Biochemist: The target is a transcriptional regulator from Xanthomonadaceae: MDAIKRAIESVGNASELARRLGVVPMTITQWKRRKQIPAERCLEVEAITGISRHDLRPDVFGPAPAKKPKPAQSEAA

The starting nanobody, numbered sequentially along its chain, is: EVQLVESGGGLVQPGGSLRLSCAASGFTIKPLLMAWFRQAPGKEREFVAESAPGKPNKYGASVVGRFTMSRDDSKNTVYLQMNSLRAEDTAVYYCAALMWPTPTRPKMYWGQGTLVTVSS

Structure prediction before any mutation:
């Protein structure tokens, strides 16, 4: 399922997501057309909707962790 | 007034190192998610690193193993140690904080950026 559509549905509609992000609804429409949320918005969208940054932009944040991932031992530097 | 001020950018040779700082004022970074992003000319802003209280740092795939983020809560400052720099790391680097000005509306606050140029 499209992560952007899931994000919209989690708050009810595109206008509500736009309101919580402080953007106009056309911005959400443009994201849907491009099938891509800007990288700099992903953390806000995740905080609002619970839709993982990994689902929103796997090219930026990497793929979603498996159900029981063991992170690489070097996540703590 | 909420403010994030990056510093430490400059010109560096490939393979070199650079340490960026981001001083926060008008709020306390300790309970917050802090992040570094970067933007190369003509490209979209890209995730670099994140530090959140009580969690391991996270890094973008292109920088993992080379960059290290840290924070000093007593100085209200975050840092980005950049090692083994490459030409592709040339960008304006932005410090960011994920804050909650209201309970339902998280907002990323951004610094003005510091330019890092990696060139021979």
């Amino acid at each position: 399922m499209d992560a952007i559509k899931r994000a919209i549905e989690s708050v009810g509609n595109a206008s509500e997501l736009a309101r919580r992000l402080g953007v106009v609804p056309m911005t959400i429409t443009q994201w849907k057309r491009r099938k891509q949320i800007p990288a700099e918005r992903c953390l806000e969208v995740e905080a609002i909707t619970g839709i993982s940054r990994h689902d929103l932009r796997p090219d930026v944040f990497g793929p979603a962790p498996a159900k029981k991932p063991k992170p690489a031992q070097s996540e703590a530097a | 007034e909420v403010q994030l001020v990056e510093s430490g950018g400059g010109l560096v040779q490939p393979g070199g190192s650079l340490r960026l700082s981001c001083a926060a004022s008008g709020f306390t970074i300790k309970p917050l998610l802090m992040a570094w992003f970067r933007q190369a000319p003509g490209k979209e802003r890209e995730f670099v690193a994140e530090s959140a209280p009580g969690k391991p740092n996270k890094y973008g795939a292109s920088v993992v193993g080379r960059f290290t983020m840290s924070r000093d809560d007593s100085k209200n400052t975050v840092y980005l140690q950049m090692n083994s720099l490459r030409a592709e790391d040339t960008a304006v680097y932005y410090c960011a904080a994920l804050m909650w000005p209201t309970p339902t509306r998280p907002k990323m606050y951004w610094g003005q950026g510091t330019l890092v140029t990696v060139s021979s």

Structural biologist: The structures here are computed, and every effect on binding is a prediction drawn from them, not a measurement.

Biochemist: The first round is M108->F in CDR3, where methionine packs against target L43 and E44 and makes a backbone hydrogen bond to that glutamate. Would it bind any differently from the starting design?

Structural biologist: Yes, far more weakly, by prediction, and no reliable complex emerges. A rigid ring may not fit where flexible methionine does. The starting design remains the parent.

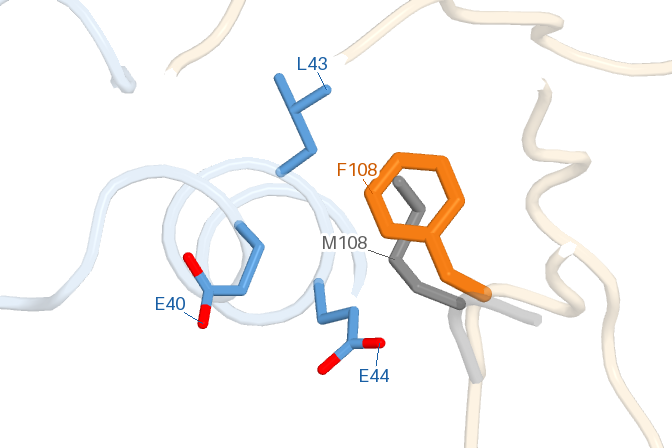
M108->F beside target E40, L43 and E44, with the old side chain gray, the new one orange and target residues blue. These views use one predicted model apiece and draw its polar contacts as dashes; the text counts only contacts that most of the models share.

Biochemist: Next is R105->E + K107->R in CDR3. R105 lies against target R20, near the likewise positive R19, while K107 grazes target E44. How does binding shift, if at all?

Structural biologist: It shifts upward in the prediction. E105 forms a salt bridge with R19 and keeps the R20 packing, while R107 hydrogen-bonds to the R20 backbone and rests on target L21. Trading repulsion for attraction plausibly helps, though either mutation could contribute. This becomes the parent.

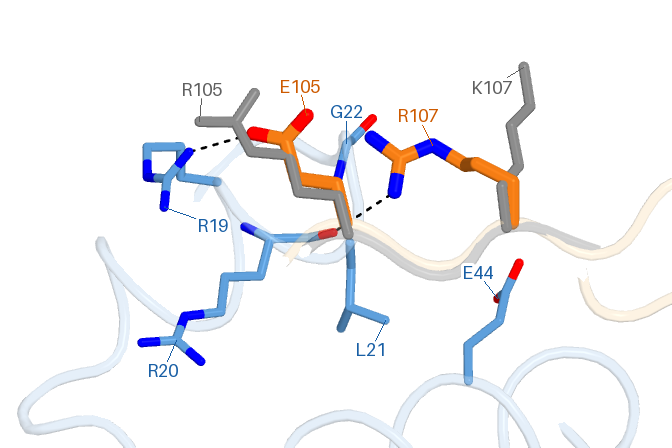
R105->E + K107->R with target R19, R20, L21 and E44.

Biochemist: Imagine L98->W + P106->D, also in CDR3. L98 contacts target E44, and P106 sits on target A47 and I48. How would affinity compare?

Structural biologist: Predicted affinity is far lower, with no dependable pose. Tryptophan could crowd the target helix, and aspartate puts charge against nonpolar residues, but this round cannot separate them.

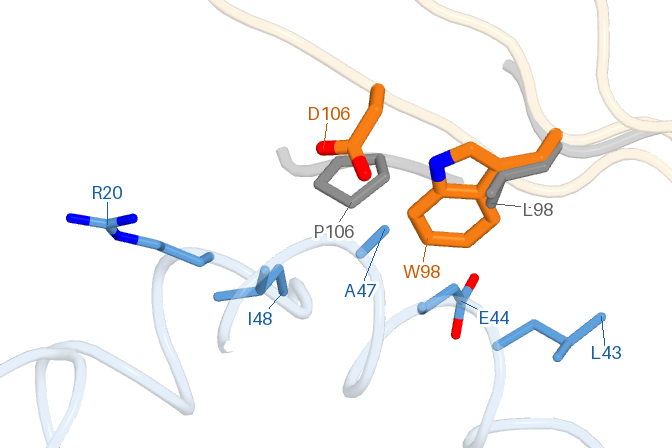
L98->W + P106->D laid onto the parent's pose, near target E44, A47 and I48.

Biochemist: Would L33->H + L98->D + T104->N change binding? L33 in CDR1 brushes target L43 and R53, L98 leans on target E44, and T104 in CDR3 skims target R19, R20 and I48.

Structural biologist: Yes, it is predicted to be much weaker, and the binder's placement becomes uncertain. Aspartate beside the target's glutamate is one suspect among the three.

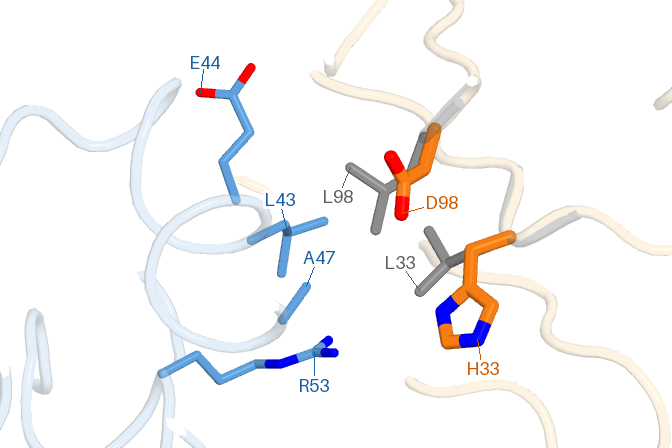
L33->H + L98->D superimposed on the parent's pose, with target L43, E44 and R53.

Biochemist: How does binding move with E105->D + P106->K? E105 pairs with target R19 and touches R20, and P106 covers target A47 and I48.

Structural biologist: Downward, as modelled. D105 and K106 keep those contacts, and K106 adds a backbone hydrogen bond with R20. Binder R45 gains packing on target E40, and T104 on R20, but binder W100 leaves A47. The long lysine may displace it, or the shorter acid may sit less well.

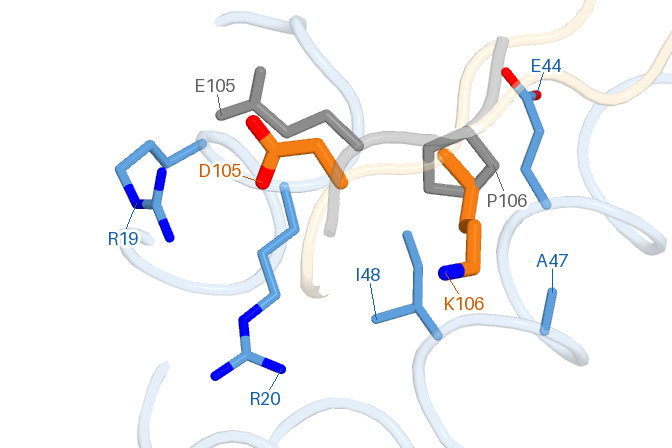
E105->D + P106->K with target R19, R20, A47 and I48.

Biochemist: Suppose the only difference from the parent is P106->D, replacing the proline on target A47 and I48. Where does affinity land?

Structural biologist: Much lower, in the prediction, without a convincing pose. This mutation alone could therefore account for the result with L98->W. A short, charged side chain probably suits neither that nonpolar patch nor the nearby target E44.

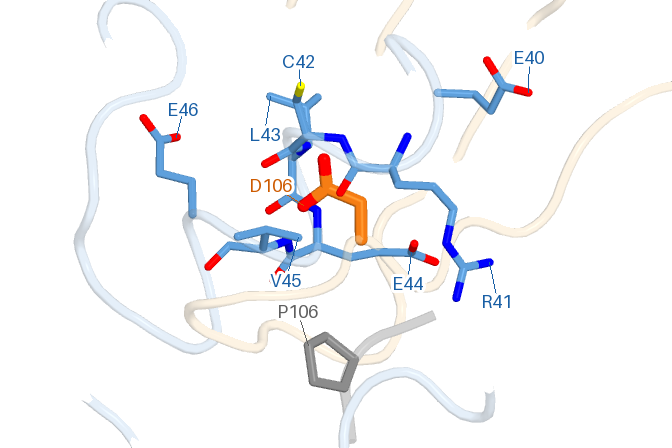
P106->D overlaid on the parent's pose, beside target L43, E44 and E46.

Biochemist: Would P106->A, at that same contact with target A47 and I48, bind any differently?

Structural biologist: Yes, more strongly, the prediction says. A106 keeps I48 and forms a backbone hydrogen bond with target R20. Binder W100 now reaches I48 too, and T104 hydrogen-bonds to target R19 and packs on R20. Unlike proline, alanine has a backbone NH to donate, and it likely supplies that without the burden of lysine's bulk or aspartate's charge. This is the new parent.

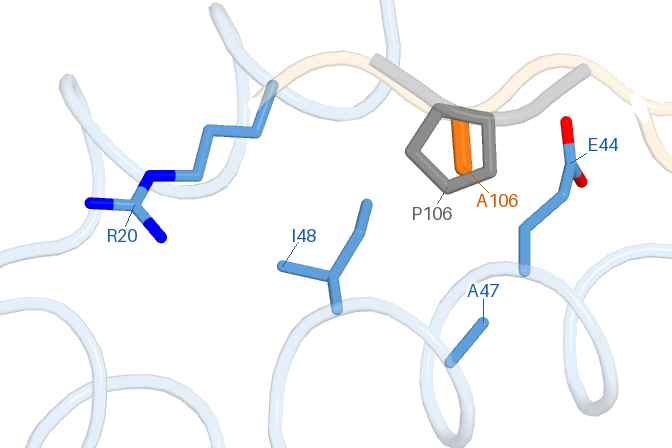
P106->A among target R20, E44, A47 and I48.

Biochemist: What shift comes with K58->L + L98->I + A106->V? K58 in CDR2 is near target R53, a like charge, L98 meets target E44, and A106 touches target R20 and I48.

Structural biologist: A steep predicted drop. L58 hardly reaches R53, I98 packs on target L43 instead, and V106 keeps alanine's contacts while adding target E44. The contacts offer no clear explanation, and removing a repulsion does not ensure a gain.

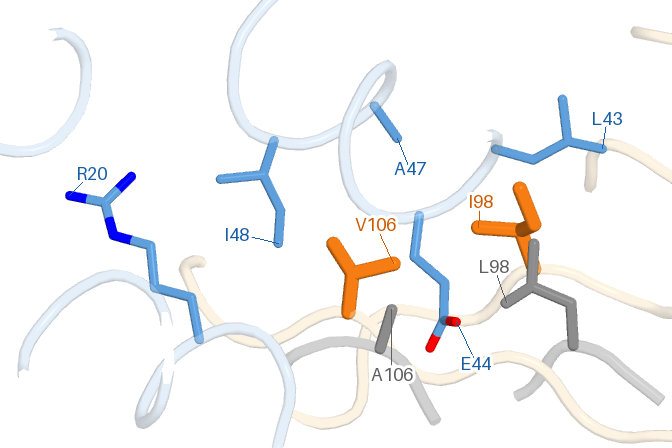
L98->I + A106->V with target R20, L43, E44 and I48.

Biochemist: Picture A35->D + W100->V + E105->T. A35 in CDR1 grazes target L43, W100 in CDR3 lies on target A47 and I48, and E105 bridges to target R19. How does affinity compare?

Structural biologist: Computed affinity is far lower. D35 still only grazes L43, V100 has no lasting contact, and T105 keeps its packing on target R20 without the salt bridge. Hydrogen bonds also vanish from binder E44 to target A39, T104 to R19, and A106 to R20, although A106 gains target E44. Losing both aromatic packing and a charge pair probably contributes.

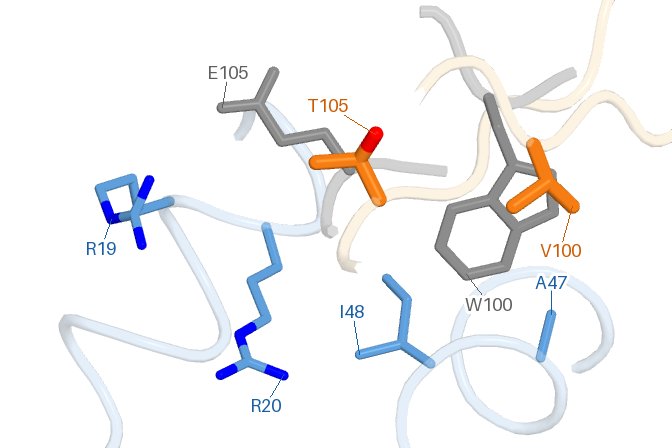
W100->V + E105->T with target R19, R20, A47 and I48.

Biochemist: Would T104->E + E105->D + R107->P alter binding? T104 and E105 both engage target R19 and R20, and R107 bonds to the R20 backbone.

Structural biologist: Yes, far weaker binding is predicted, with no trustworthy arrangement of the two chains. Proline cannot donate arginine's hydrogen bond and may distort the loop, but the acids could share the blame.

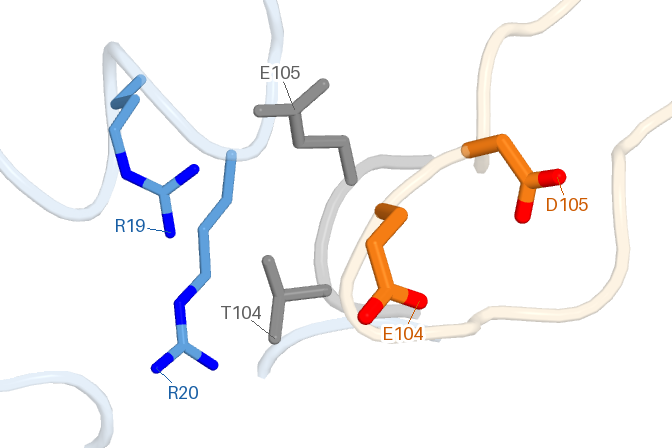
T104->E + E105->D placed on the parent's pose, beside target R19 and R20.

Biochemist: Does binding shift with P53->R + G54->N + T104->D? The first two, in CDR2, have no stable target contact, while T104 hydrogen-bonds to target R19 and rests on R20.

Structural biologist: It barely shifts in the prediction, so the parent stays. The CDR2 positions remain out of contact. D104 keeps R20 and makes a salt bridge with R19, but also approaches target E16, so attraction and repulsion may cancel.

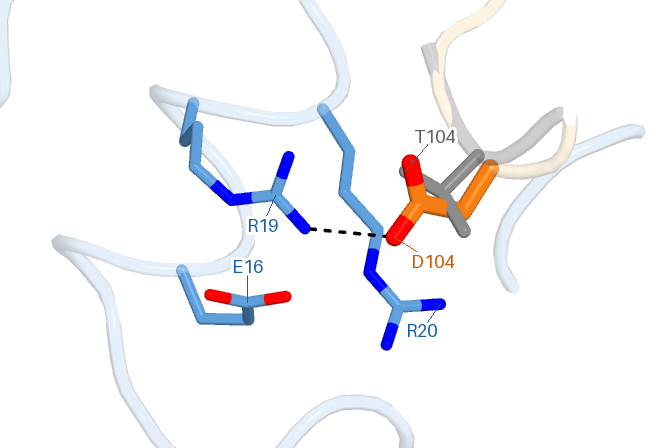
T104->D with target E16, R19 and R20.

Biochemist: Take R107->Y alone, replacing the arginine that bonds to the backbone of target R20. How would affinity compare?

Structural biologist: It is predicted to be much lower. Tyrosine merely brushes target E44, and both that bond and the one from binder T104 to target R19 disappear. The arginine may help hold this whole stretch of loop in place.

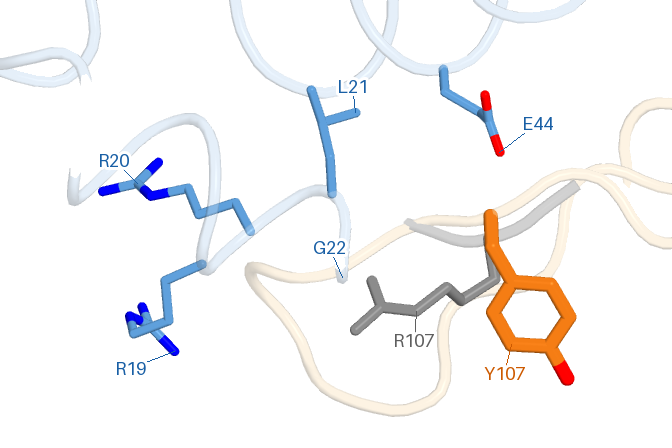
R107->Y near target R19, R20, L21 and E44.

Biochemist: And would R107->K, at the same link to target R20, bind differently from the parent?

Structural biologist: Yes, more weakly, as computed. Lysine loses the bond and only skims target E44. Positive charge alone seems insufficient. R20 lies near the end of a helix, where arginine's longer reach and guanidinium group probably suit an exposed backbone carbonyl.

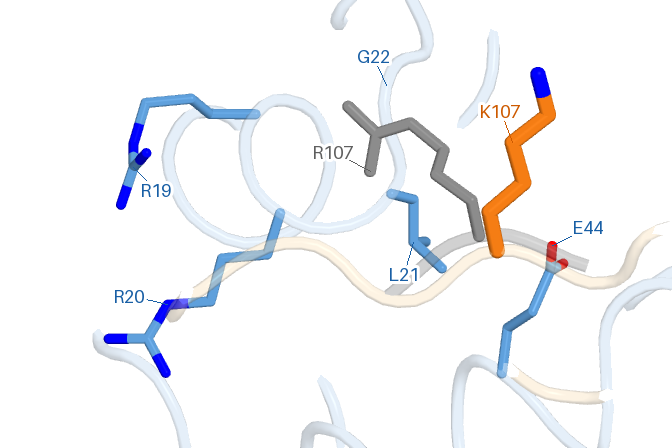
R107->K near target R20, L21, G22 and E44.

Biochemist: Which way, if any, does A35->L + K58->N + A106->S move binding? A35 lightly touches target L43, K58 neighbors target R53, and A106 contacts target R20 and I48.

Structural biologist: Sharply downward, by prediction, and no pose is well supported. Leucine might crowd its surroundings, or serine might be too polar for I48, but none of the three is isolated.

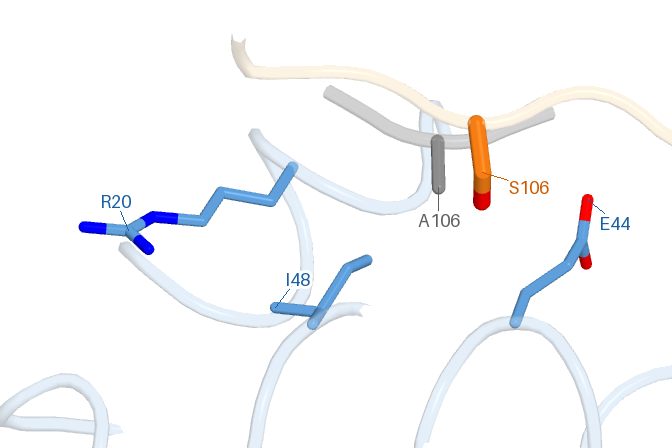
A106->S set onto the parent's pose, with target R20, E44 and I48.

Biochemist: Consider A106->V by itself, where alanine bonds to the target R20 backbone and packs on I48. What happens to affinity?

Structural biologist: Predicted affinity is comparable, and the parent keeps its place. Valine retains both contacts and adds target E44. Binder L98 gains target L43, and binder F47 and Y59 meet the target's last residue, A77, with no evident benefit. Valine appears tolerated, so its earlier drop probably involved K58->L, L98->I or the combination.

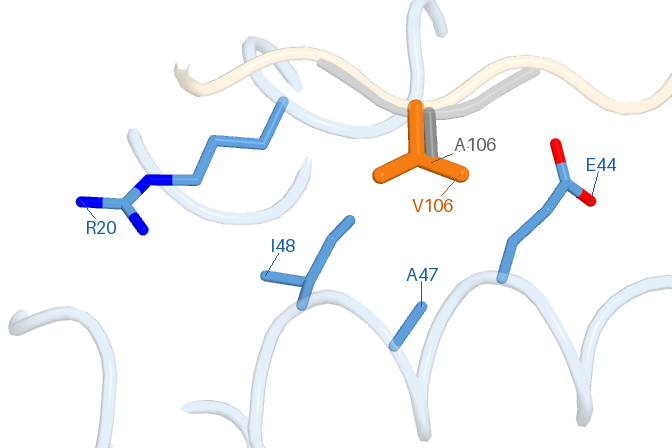
A106->V among target R20, E44, A47 and I48.

Biochemist: Would L32->I + M99->L + P101->I make a difference? L32 is in CDR1, the others are in CDR3, and none consistently touches the target.

Structural biologist: Yes, binding is predicted to be stronger, and all three carry forward into the parent. The new residues make no steady contact either, so contacts don't explain it. They might shape the loops around binder W100, but that is conjecture.

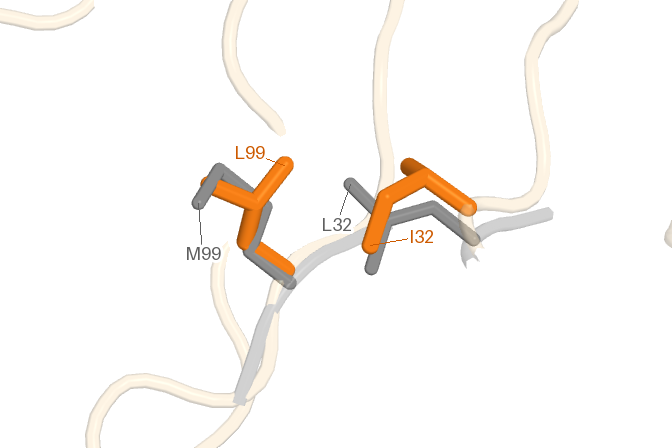
L32->I + M99->L, with no target residue close enough to draw.

Biochemist: How does binding respond to L99->Q + T104->I + R107->K? L99 is off the interface, T104 engages target R19 and R20, and R107 bonds to the R20 backbone.

Structural biologist: It falls in the prediction. Q99 stays clear of the target, I104 keeps R20 but cannot hydrogen-bond to R19, and K107 just grazes target E44. That lysine lowered predicted binding on its own, so the other two need not be responsible.

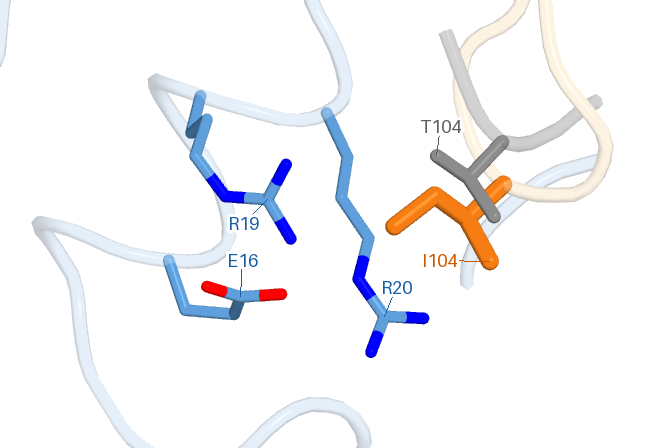
T104->I with target E16, R19 and R20.

Biochemist: Imagine only R107->I, in place of the arginine bonded to target R20. How would affinity compare?

Structural biologist: Far lower, as modelled. Isoleucine scarcely contacts target E44, and its side chain has no hydrogen-bond donor, which likely leaves this end of the helix without an anchor.

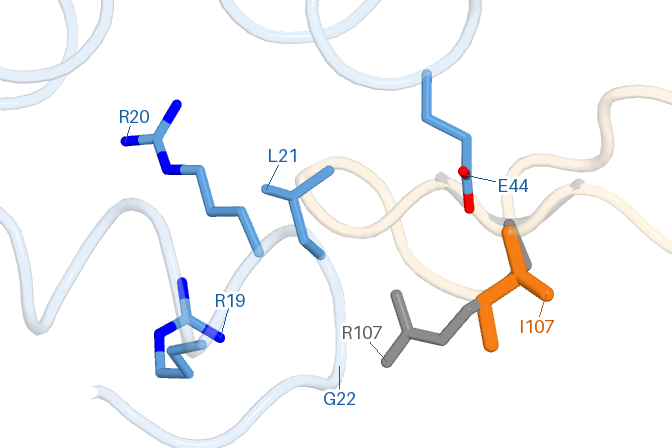
R107->I near target R20, L21, G22 and E44.

Biochemist: Would R107->H, again at the bond to the target R20 backbone, change binding?

Structural biologist: Yes, the prediction is for weaker binding. Histidine makes only glancing contact with target R20, L21, G22 and E44. It can donate a hydrogen bond, but is probably too short to make this one.

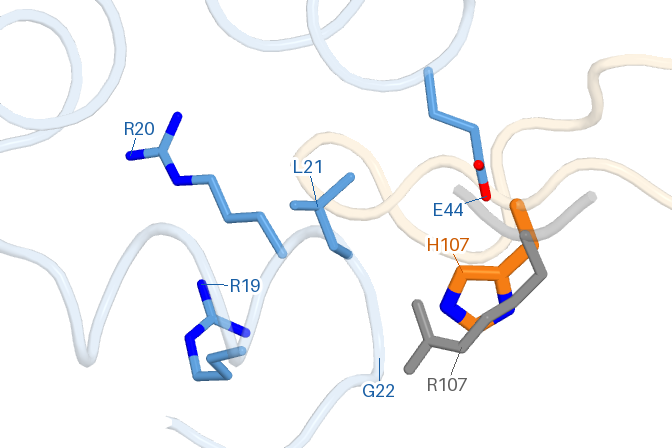
R107->H near target R20, L21, G22 and E44.

Biochemist: Which design comes out best overall?

Structural biologist: The one carrying L32->I + M99->L + P101->I + R105->E + P106->A + K107->R. It has a confidently modelled interface and far stronger predicted binding than the start: EVQLVESGGGLVQPGGSLRLSCAASGFTIKPILMAWFRQAPGKEREFVAESAPGKPNKYGASVVGRFTMSRDDSKNTVYLQMNSLRAEDTAVYYCAALLWITPTEARMYWGQGTLVTVSS

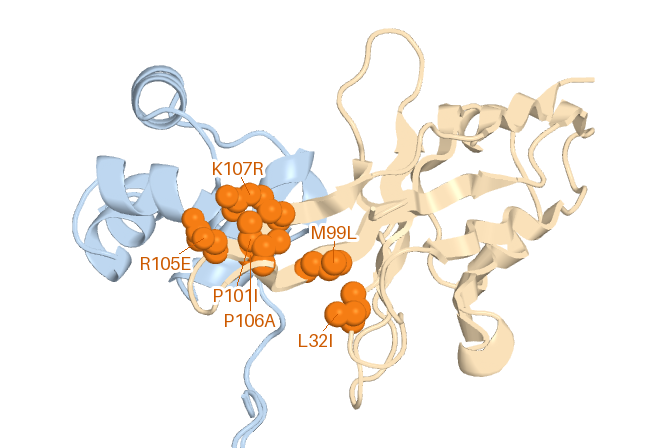
The final complex, with the target pale blue, the binder pale orange and side chains that differ from the start as orange spheres.

Biochemist: So what does this target want from a binder?

Structural biologist: The predictions favor a CDR3 that spans two target helices. At target R19 and R20, they favor arginine at binder 107, which beats lysine, histidine, tyrosine and isoleucine. Glutamate at 105 and a small polar residue at 104 complement R19, though neither is tested alone. Position 106 suits a small nonpolar residue, alanine or valine, that touches target I48 and leaves its backbone NH free for R20.

Along target L43 to I48, the favored design keeps nonpolar L98, W100 and M108. Around them, binder F37, F47 and W110 pack on target L43, F61 and E40, respectively, while binder E44 and E50 form salt bridges with target R57 and R53. Those five positions are never varied, so their importance is inferred from contacts alone.

The predictions argue most clearly against aspartate at binder 106, phenylalanine at 108 and any of the tested replacements for R107.